Minibinder designs against a Burkholderiales YceI-like protein

This site asks a binder to cover aromatic and aliphatic side chains, many of them on loops, while also accommodating a positively charged arginine and a short run of hydroxyl groups. Covering the greasy surface can strip water from its polar neighbors, which then need new partners. The target is a lipid/polyisoprenoid-binding YceI-like domain-containing protein from Burkholderiales, and the binder is a 67-residue minibinder with two helices joined by a loop.

Target sequence: MFRKCLLLILCCTGMSGYAADKYIVDQEHTYSNFEYKHWGLSLQRGRFDRNSGSIELDMENKTGSLQIAIEADSINTGSDTFNNILRSTSFFNAEKYPKIFFQSNKLVFNEDKLVQVEGDLTIKDVTRKVTVDITQFDCRFMIIYLKRACGANGYTKILRSDYGVGRYVPFVSDEVTLSFSVEAIKE

Starting binder sequence: SELKKRLAELEALGMRMYDLFVSIDAKAVEEGATESPEHKAVTKLQKRMMKAWKKEHKALEKAIAAQ

This is the structural model for those sequences.
Amino acid sequence: MFRKCLLLILCCTGMSGYAADKYIVDQEHTYSNFEYKHWGLSLQRGRFDRNSGSIELDMENKTGSLQIAIEADSINTGSDTFNNILRSTSFFNAEKYPKIFFQSNKLVFNEDKLVQVEGDLTIKDVTRKVTVDITQFDCRFMIIYLKRACGANGYTKILRSDYGVGRYVPFVSDEVTLSFSVEAIKE
Amino acid sequence: SELKKRLAELEALGMRMYDLFVSIDAKAVEEGATESPEHKAVTKLQKRMMKAWKKEHKALEKAIAAQ
Repeated sequence: MFRKCLLLILCCTGMSGYAADKYIVDQEHTYSNFEYKHWGLSLQRGRFDRNSGSIELDMENKTGSLQIAIEADSINTGSDTFNNILRSTSFFNAEKYPKIFFQSNKLVFNEDKLVQVEGDLTIKDVTRKVTVDITQFDCRFMIIYLKRACGANGYTKILRSDYGVGRYVPFVSDEVTLSFSVEAIKE
Repeated sequence: SELKKRLAELEALGMRMYDLFVSIDAKAVEEGATESPEHKAVTKLQKRMMKAWKKEHKALEKAIAAQ
């Protein structure tokens, strides 16, 4: 009698460490942007057009995880010549390292708003911890999808030389601001 | 003012160096030659030239600030 009750209690209490909802990145509305100084005269911008991944959010416990992949060969600076240089072995070496990864299980909330994500950024064969500051975060039911969706914006700063992509320093700045626009739809 | 003229000349040189280096790299990419021993040697030379330019530029800025 006690053994059967204990099994029921254990099943109820140990059912799942998983109370998070899973969201799939909407590739059509997700971009990874970068911004750098050119000759100290202007901020130049580019982006990676193809981004994929999954996001798990537990809003009740304010926890979650991210697994984001960025296609390195989707780089778009508005210059075919510069795009080709950036894809080459001189920079991203997109043939050997086709994906840039961001992985995190450390989300930081202030009340009900996501404010930071700490994670590991991998470019080529180098992985470093970064903190992404979140500037916008909202989740709602979307009638157009008949599903819940979330959107966020965030940014972080890196040094290109830390990842072996620091060519043309100092003529092109070593510091780069990475900016993200992410939309994801609940599975 | 003489140091400022020297700095402007060095910066103009830096712009021409950058344009040349980008042109060389673009050509190597087009030809599939970025891993060739020749291109690797050119890349190493370019890095040395940019380092020398940065050193001279920093020295001129320091000298101007001390006037």

At the start, the binder's first helix lies against target H38, W39, N84, I85, R167, Y168, F171 and V172. Its loop reaches target T89, and its second helix follows the target loop from R167 to F171. All structures and binding effects here are computed rather than measured, so they may be mistaken. Each design is compared with the baseline, the best design up to that point.

1. Three substitutions in the first helix, M to F at position 17, V to L at 22 and V to L at 29, give a poorer predicted binder. In the baseline, binder M17 rests on target F171, V22 on target Y168, and V29 on target N84 and I85. The variant cannot be placed reliably, so its contacts are unknown. All three replacements are larger and may crowd the interface, but none can be blamed individually. The starting design remains the baseline.

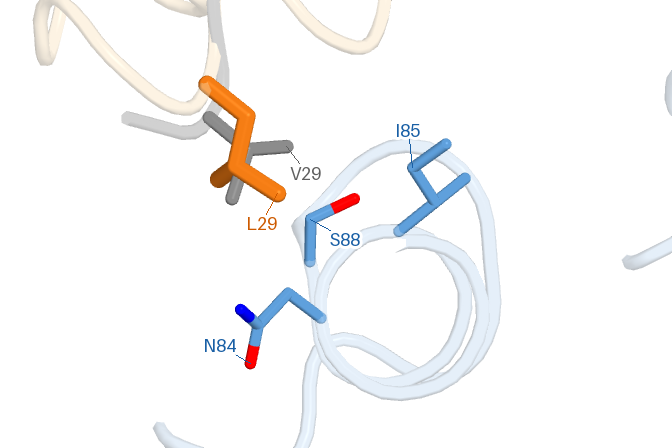
V to L at binder position 29 beside target N84, I85 and S88, with the old side chain gray, the new one orange and target residues blue. Only one of the repeated predictions is pictured each time, with dashes for its possible hydrogen bonds; the text goes by what most predictions agree on, which may be fewer bonds.

2. With V to H at position 42, in the second helix, predicted binding is about the same. Neither valine nor histidine keeps a steady contact with the target, which probably explains why a polar ring can replace a small hydrophobic group here. The substitution is not kept.

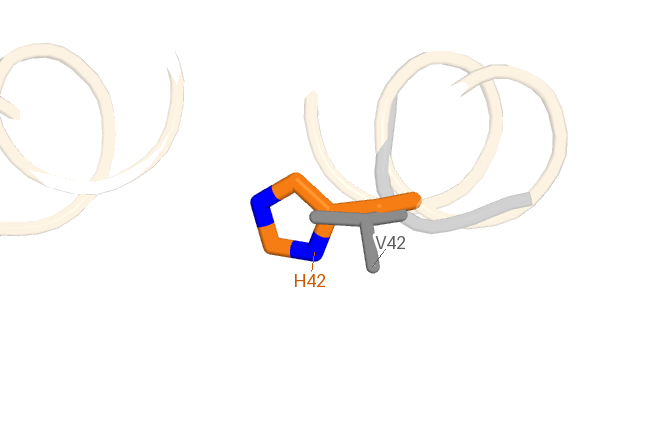
V to H at binder position 42, with no target residue near enough to draw.

3. Changing K to E at position 47, also in the second helix, leaves predicted binding essentially unchanged. The lysine has no lasting target contact, while the glutamate just grazes target R167, and binder T43 loses its hydrogen bond to that arginine. Any attraction from the new negative charge may be too small to matter, or may be offset by the lost bond. The baseline stands.

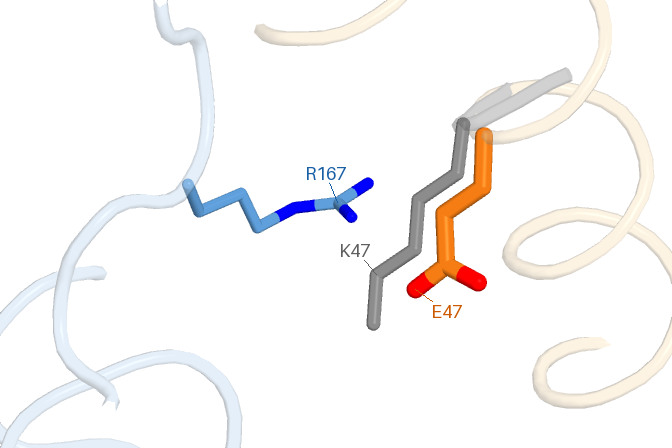
K to E at binder position 47, shown with target R167.

4. This design combines V to H at position 42, T to S at 43 and K to W at 54, and predicted binding is stronger. All three lie in the second helix. Binder H42 now brushes target R167, while S43 keeps the threonine's hydrogen bond to that arginine without pressing against it. Binder W54 covers target V169 as well as P170, which the lysine already touched, and binder Q46 gains contact with target Y168. The credit cannot be divided among the substitutions, and all three enter the new baseline.

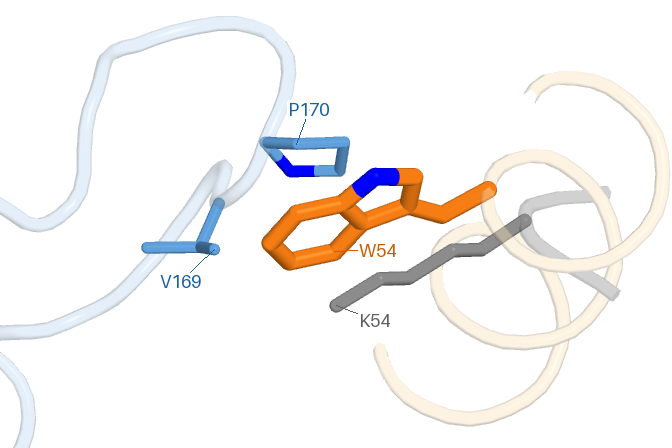
K to W at binder position 54, shown with target V169 and P170.

5. Predicted binding is weaker after S to N at position 43. Both side chains hydrogen-bond to target R167, so the contacts alone do not explain the difference. One possibility is that the compact hydroxyl makes this bond with less strain than the longer amide. Serine stays.

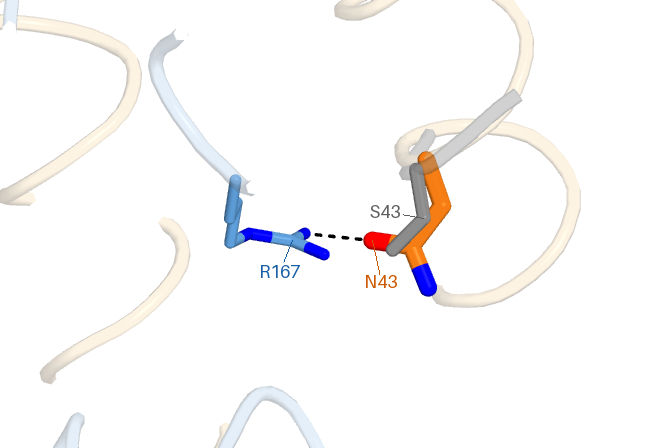
S to N at binder position 43, next to target R167.

6. Substituting W to M at position 53, in the second helix, yields a comparable predicted binder. The tryptophan lies against target W39, P170 and F171, whereas methionine reaches only F171. This suggests that a flexible hydrophobic side chain on target F171 supplies most of what the broad ring offers. The baseline keeps tryptophan.

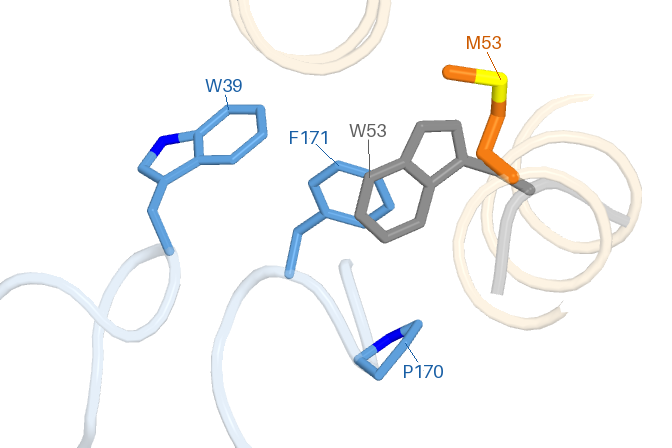
W to M at binder position 53, with target W39, P170 and F171.

7. The design with Y to R at position 18, in the first helix, is a far poorer predicted binder. The tyrosine nestles among target H38, W39, Y168, F171 and V172. Arginine hydrogen-bonds to target H38 and still lies against H38, W39 and F171, but gives up Y168 and V172. Binder Q46 also loses its packing against target Y168. A flexible, charged chain is probably a poor substitute for a ring in this largely aromatic cluster, and the baseline is unchanged.

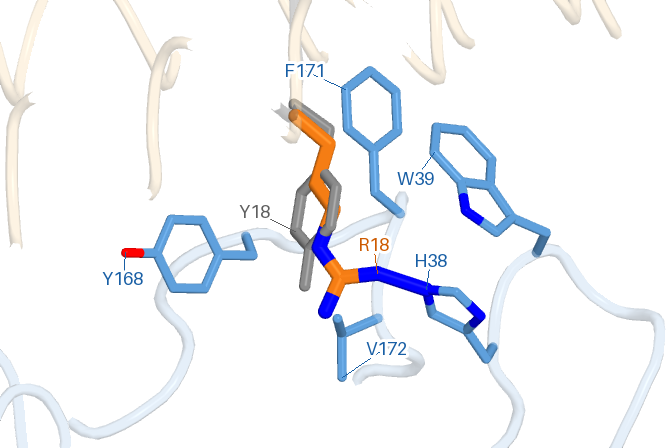
Y to R at binder position 18, among target H38, W39, Y168, F171 and V172.

8. Together, F to Q at position 21, D to N at 25 and M to V at 50 make predicted binding much weaker. In the baseline's first helix, F21 skims target Y168, while D25 forms a salt bridge with target R167, hydrogen-bonds to Y168 and touches I85. In the second helix, M50 rests on target Y168 and F171. No dependable bound structure emerges for the variant. Losing the charge or losing hydrophobic surface could each matter, and this design cannot separate them. None of the three is kept.

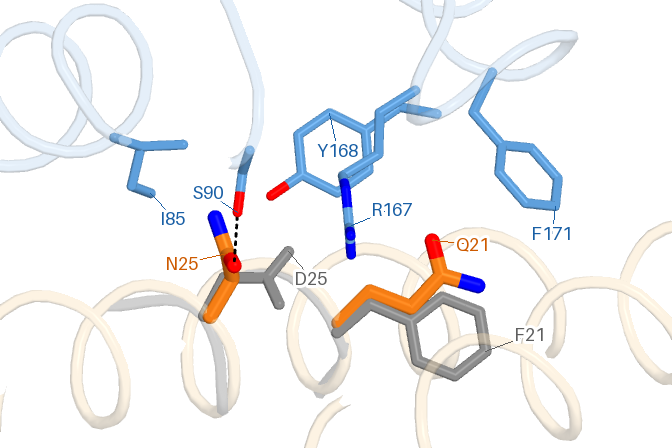
D to N at binder position 25 and F to Q at 21, with target I85, S90, R167, Y168 and F171.

9. With Y to N at position 18, predicted binding is weaker. The short amide still meets target W39 and F171 but no longer reaches H38, Y168 or V172, and binder Q46 again stops packing against target Y168. Both replacements tried here suggest that the tyrosine ring matters because it spans the cluster. Asparagine may cost less than arginine because it brings no charge into that space. Tyrosine is retained.

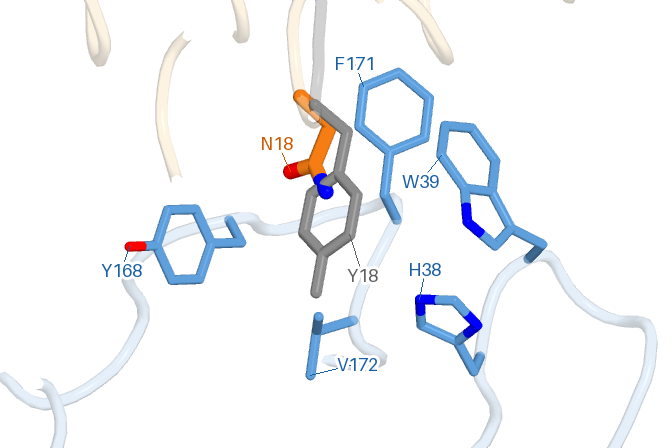
Y to N at binder position 18, among target H38, W39, Y168, F171 and V172.

10. Changing W to D at position 54 produces a better predicted binder. Aspartate keeps the contact with target P170 and loses the tryptophan's contact with V169, so added packing cannot account for the gain. The position may be partly exposed to water, where a small charged group is more comfortable than a large ring. Binder D54 joins H42 and S43 in the baseline.

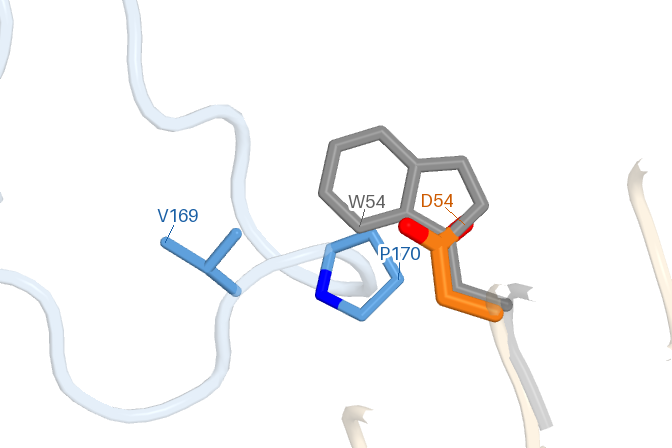
W to D at binder position 54, beside target V169 and P170.

11. Predicted binding is far weaker with T to Y at position 34, E to T at 35 and S to E at 43. In the baseline, binder loop residues T34 and E35 both hydrogen-bond to target T89. Both bonds disappear: Y34 leans on target S88 and T89, and T35 hardly reaches T89. Binder V29 also loses target I85. Binder E43 gains a salt bridge to target R167 and a hydrogen bond to S90. The lost loop bonds are a plausible cause, although the larger residue at 43 may also contribute. The baseline holds.

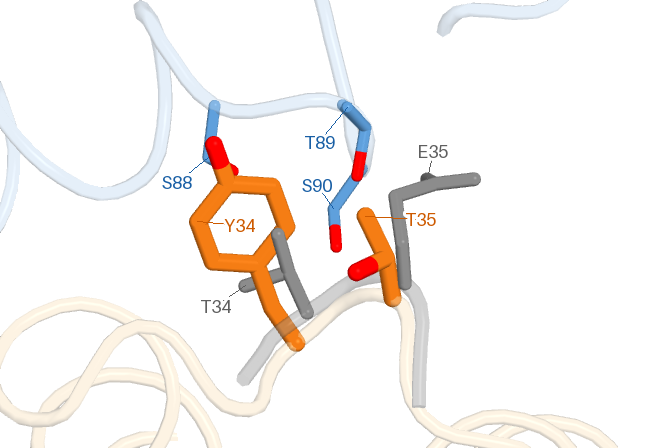
T to Y at binder position 34 and E to T at 35, with target S88, T89 and S90.

12. On its own, D to N at position 25 gives a much poorer predicted binder. Asparagine has nearly the shape of aspartate and hydrogen-bonds to target R167 and Y168, but the salt bridge to R167 and the contact with target I85 are gone. The likely lesson is that the arginine needs a countercharge here, which a neutral hydrogen bond cannot replace. This substitution could also account for much of the loss in design 8. Aspartate stays.

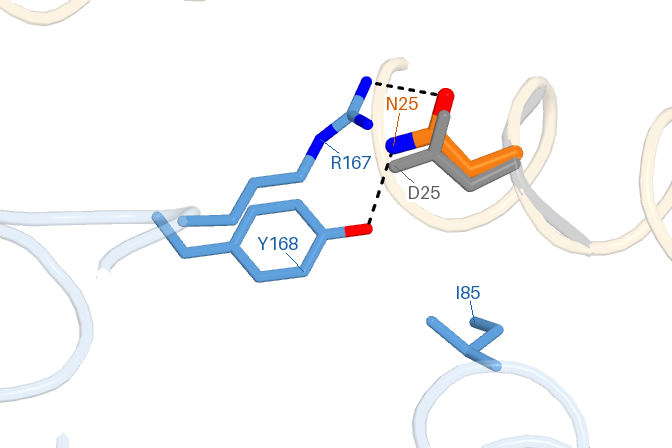
D to N at binder position 25, with target I85, R167 and Y168.

13. The combination of A to E at position 12, R to K at 48 and H to K at 57 makes no appreciable difference to predicted binding. Position 12 is in the first helix and the others are in the second. None holds a steady target contact before or after, consistent with their tolerance of these charged residues. They are not carried forward.

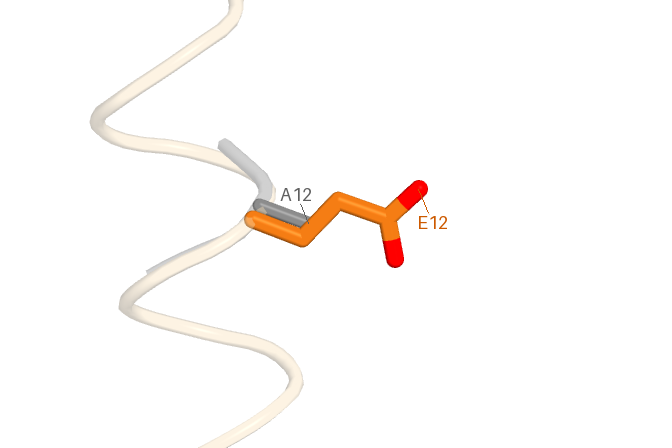
A to E at binder position 12, with no target residue close enough to show.

14. After D to F at position 54, predicted binding is weaker. Both residues sit against target P170, so the contacts offer no explanation. Aspartate has now outperformed both tryptophan and phenylalanine in single substitutions, which supports the inference that this position prefers a small polar or acidic group to an aromatic one. The baseline keeps D54.

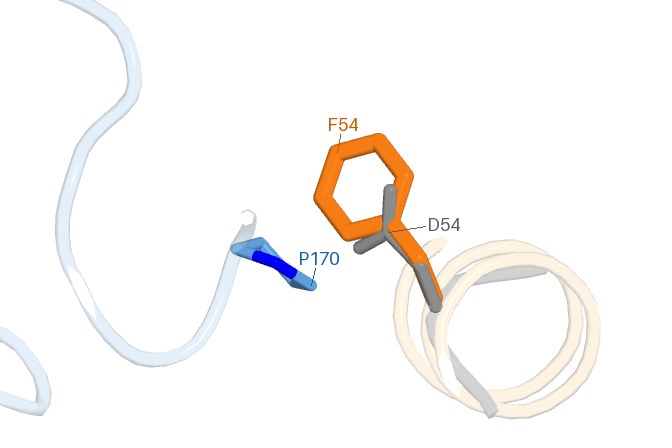
D to F at binder position 54, next to target P170.

15. The design with M to S at position 50 is a better predicted binder. Methionine lies against target Y168 and F171, whereas serine only skims target V169, P170 and F171. Elsewhere, binder F21 settles onto target Y168, and binder V29 loses contact with target S88. Removing bulk may let the target loop sit more comfortably against the first helix. The valine tried here in design 8 does not test that idea, because it came with the costly change at 25. Binder S50 is carried forward.

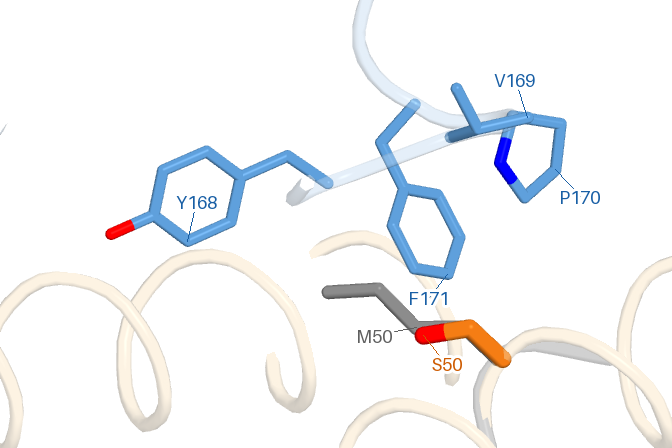
M to S at binder position 50, with target Y168, V169, P170 and F171.

16. Introducing F to Y at position 21, D to Y at 25 and Q to Y at 46 makes predicted binding far weaker. In the baseline, all three binder residues meet target Y168, while D25 pairs with the charge of target R167 and Q46 hydrogen-bonds to it from the second helix. The variant has no trustworthy modelled placement. Removing the charge at 25 may be enough, as design 12 suggests, and three tyrosines could also overcrowd the area. The baseline is retained.

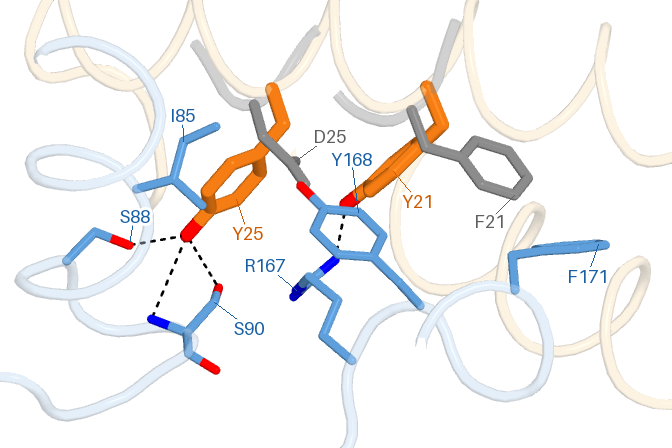
D to Y at binder position 25 and F to Y at 21, with target I85, S88, S90, R167, Y168 and F171.

17. Combining E to Y at position 11, A to L at 26 and S to D at 43 results in a much poorer predicted binder. In the first helix, Y11 loses the glutamate's faint contact with target W39, while L26 presses on target T81 and I85, which alanine only grazes. Binder D43 replaces the serine's hydrogen bond to target R167 with a salt bridge, and binder D25 gains packing against target Y168. These mostly added contacts do not explain the loss. Crowding at 26, or a second acid competing with D25 for the arginine, is possible but not isolated. None is kept.

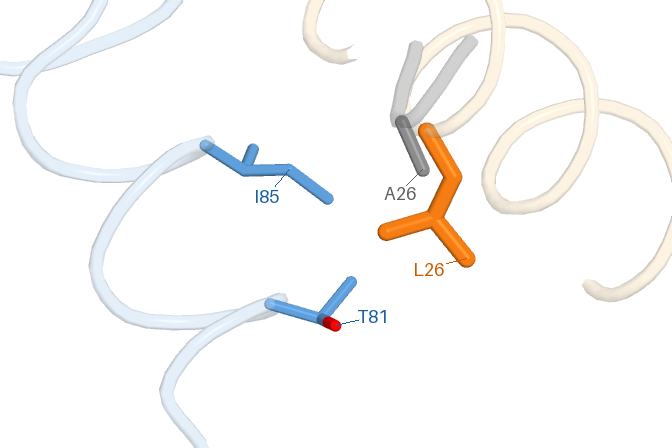
A to L at binder position 26, beside target T81 and I85.

The best design overall is design 15, a far better predicted binder than the start. It carries V to H at position 42, T to S at 43, M to S at 50 and K to D at 54, the last by way of tryptophan.

Final binder sequence: SELKKRLAELEALGMRMYDLFVSIDAKAVEEGATESPEHKAHSKLQKRMSKAWDKEHKALEKAIAAQ

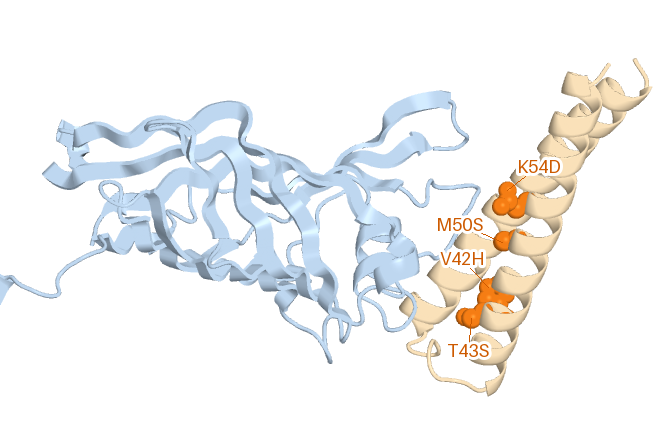
The whole final complex, with the target pale blue, the binder pale orange and side chains that differ from the start as orange spheres.

The predictions favor a binder built around two residues of the first helix. Position 18 suits tyrosine, whose ring spans target H38, W39, Y168, F171 and V172, and position 25 suits aspartate, which pairs with target R167 and hydrogen-bonds to Y168. In the confidently modelled final interface, hydrophobic binder residues support them: M15 on target W39, F21 and V22 on target Y168, and V29 on target N84 and I85. Hydrogen bonds link binder T34 and E35 to target T89, binder H39 to target S90, and binder Q46 to target R167. These supporting residues are reasonable to preserve, although none is tested alone.

Along the second helix, the predictions favor small polar side chains: serine at 43 beside target R167, serine at 50 facing the target loop, and aspartate at 54 against target P170. Position 53 accepts either tryptophan or methionine on target F171. They disfavor neutralizing position 25, replacing the ring at 18 with arginine or asparagine, and placing asparagine at 43 or an aromatic residue at 54. Acids at 43 and bulkier residues at 22, 26 or 29 warrant caution, though that evidence comes only from combined substitutions. At this site, more contact does not reliably mean stronger predicted binding.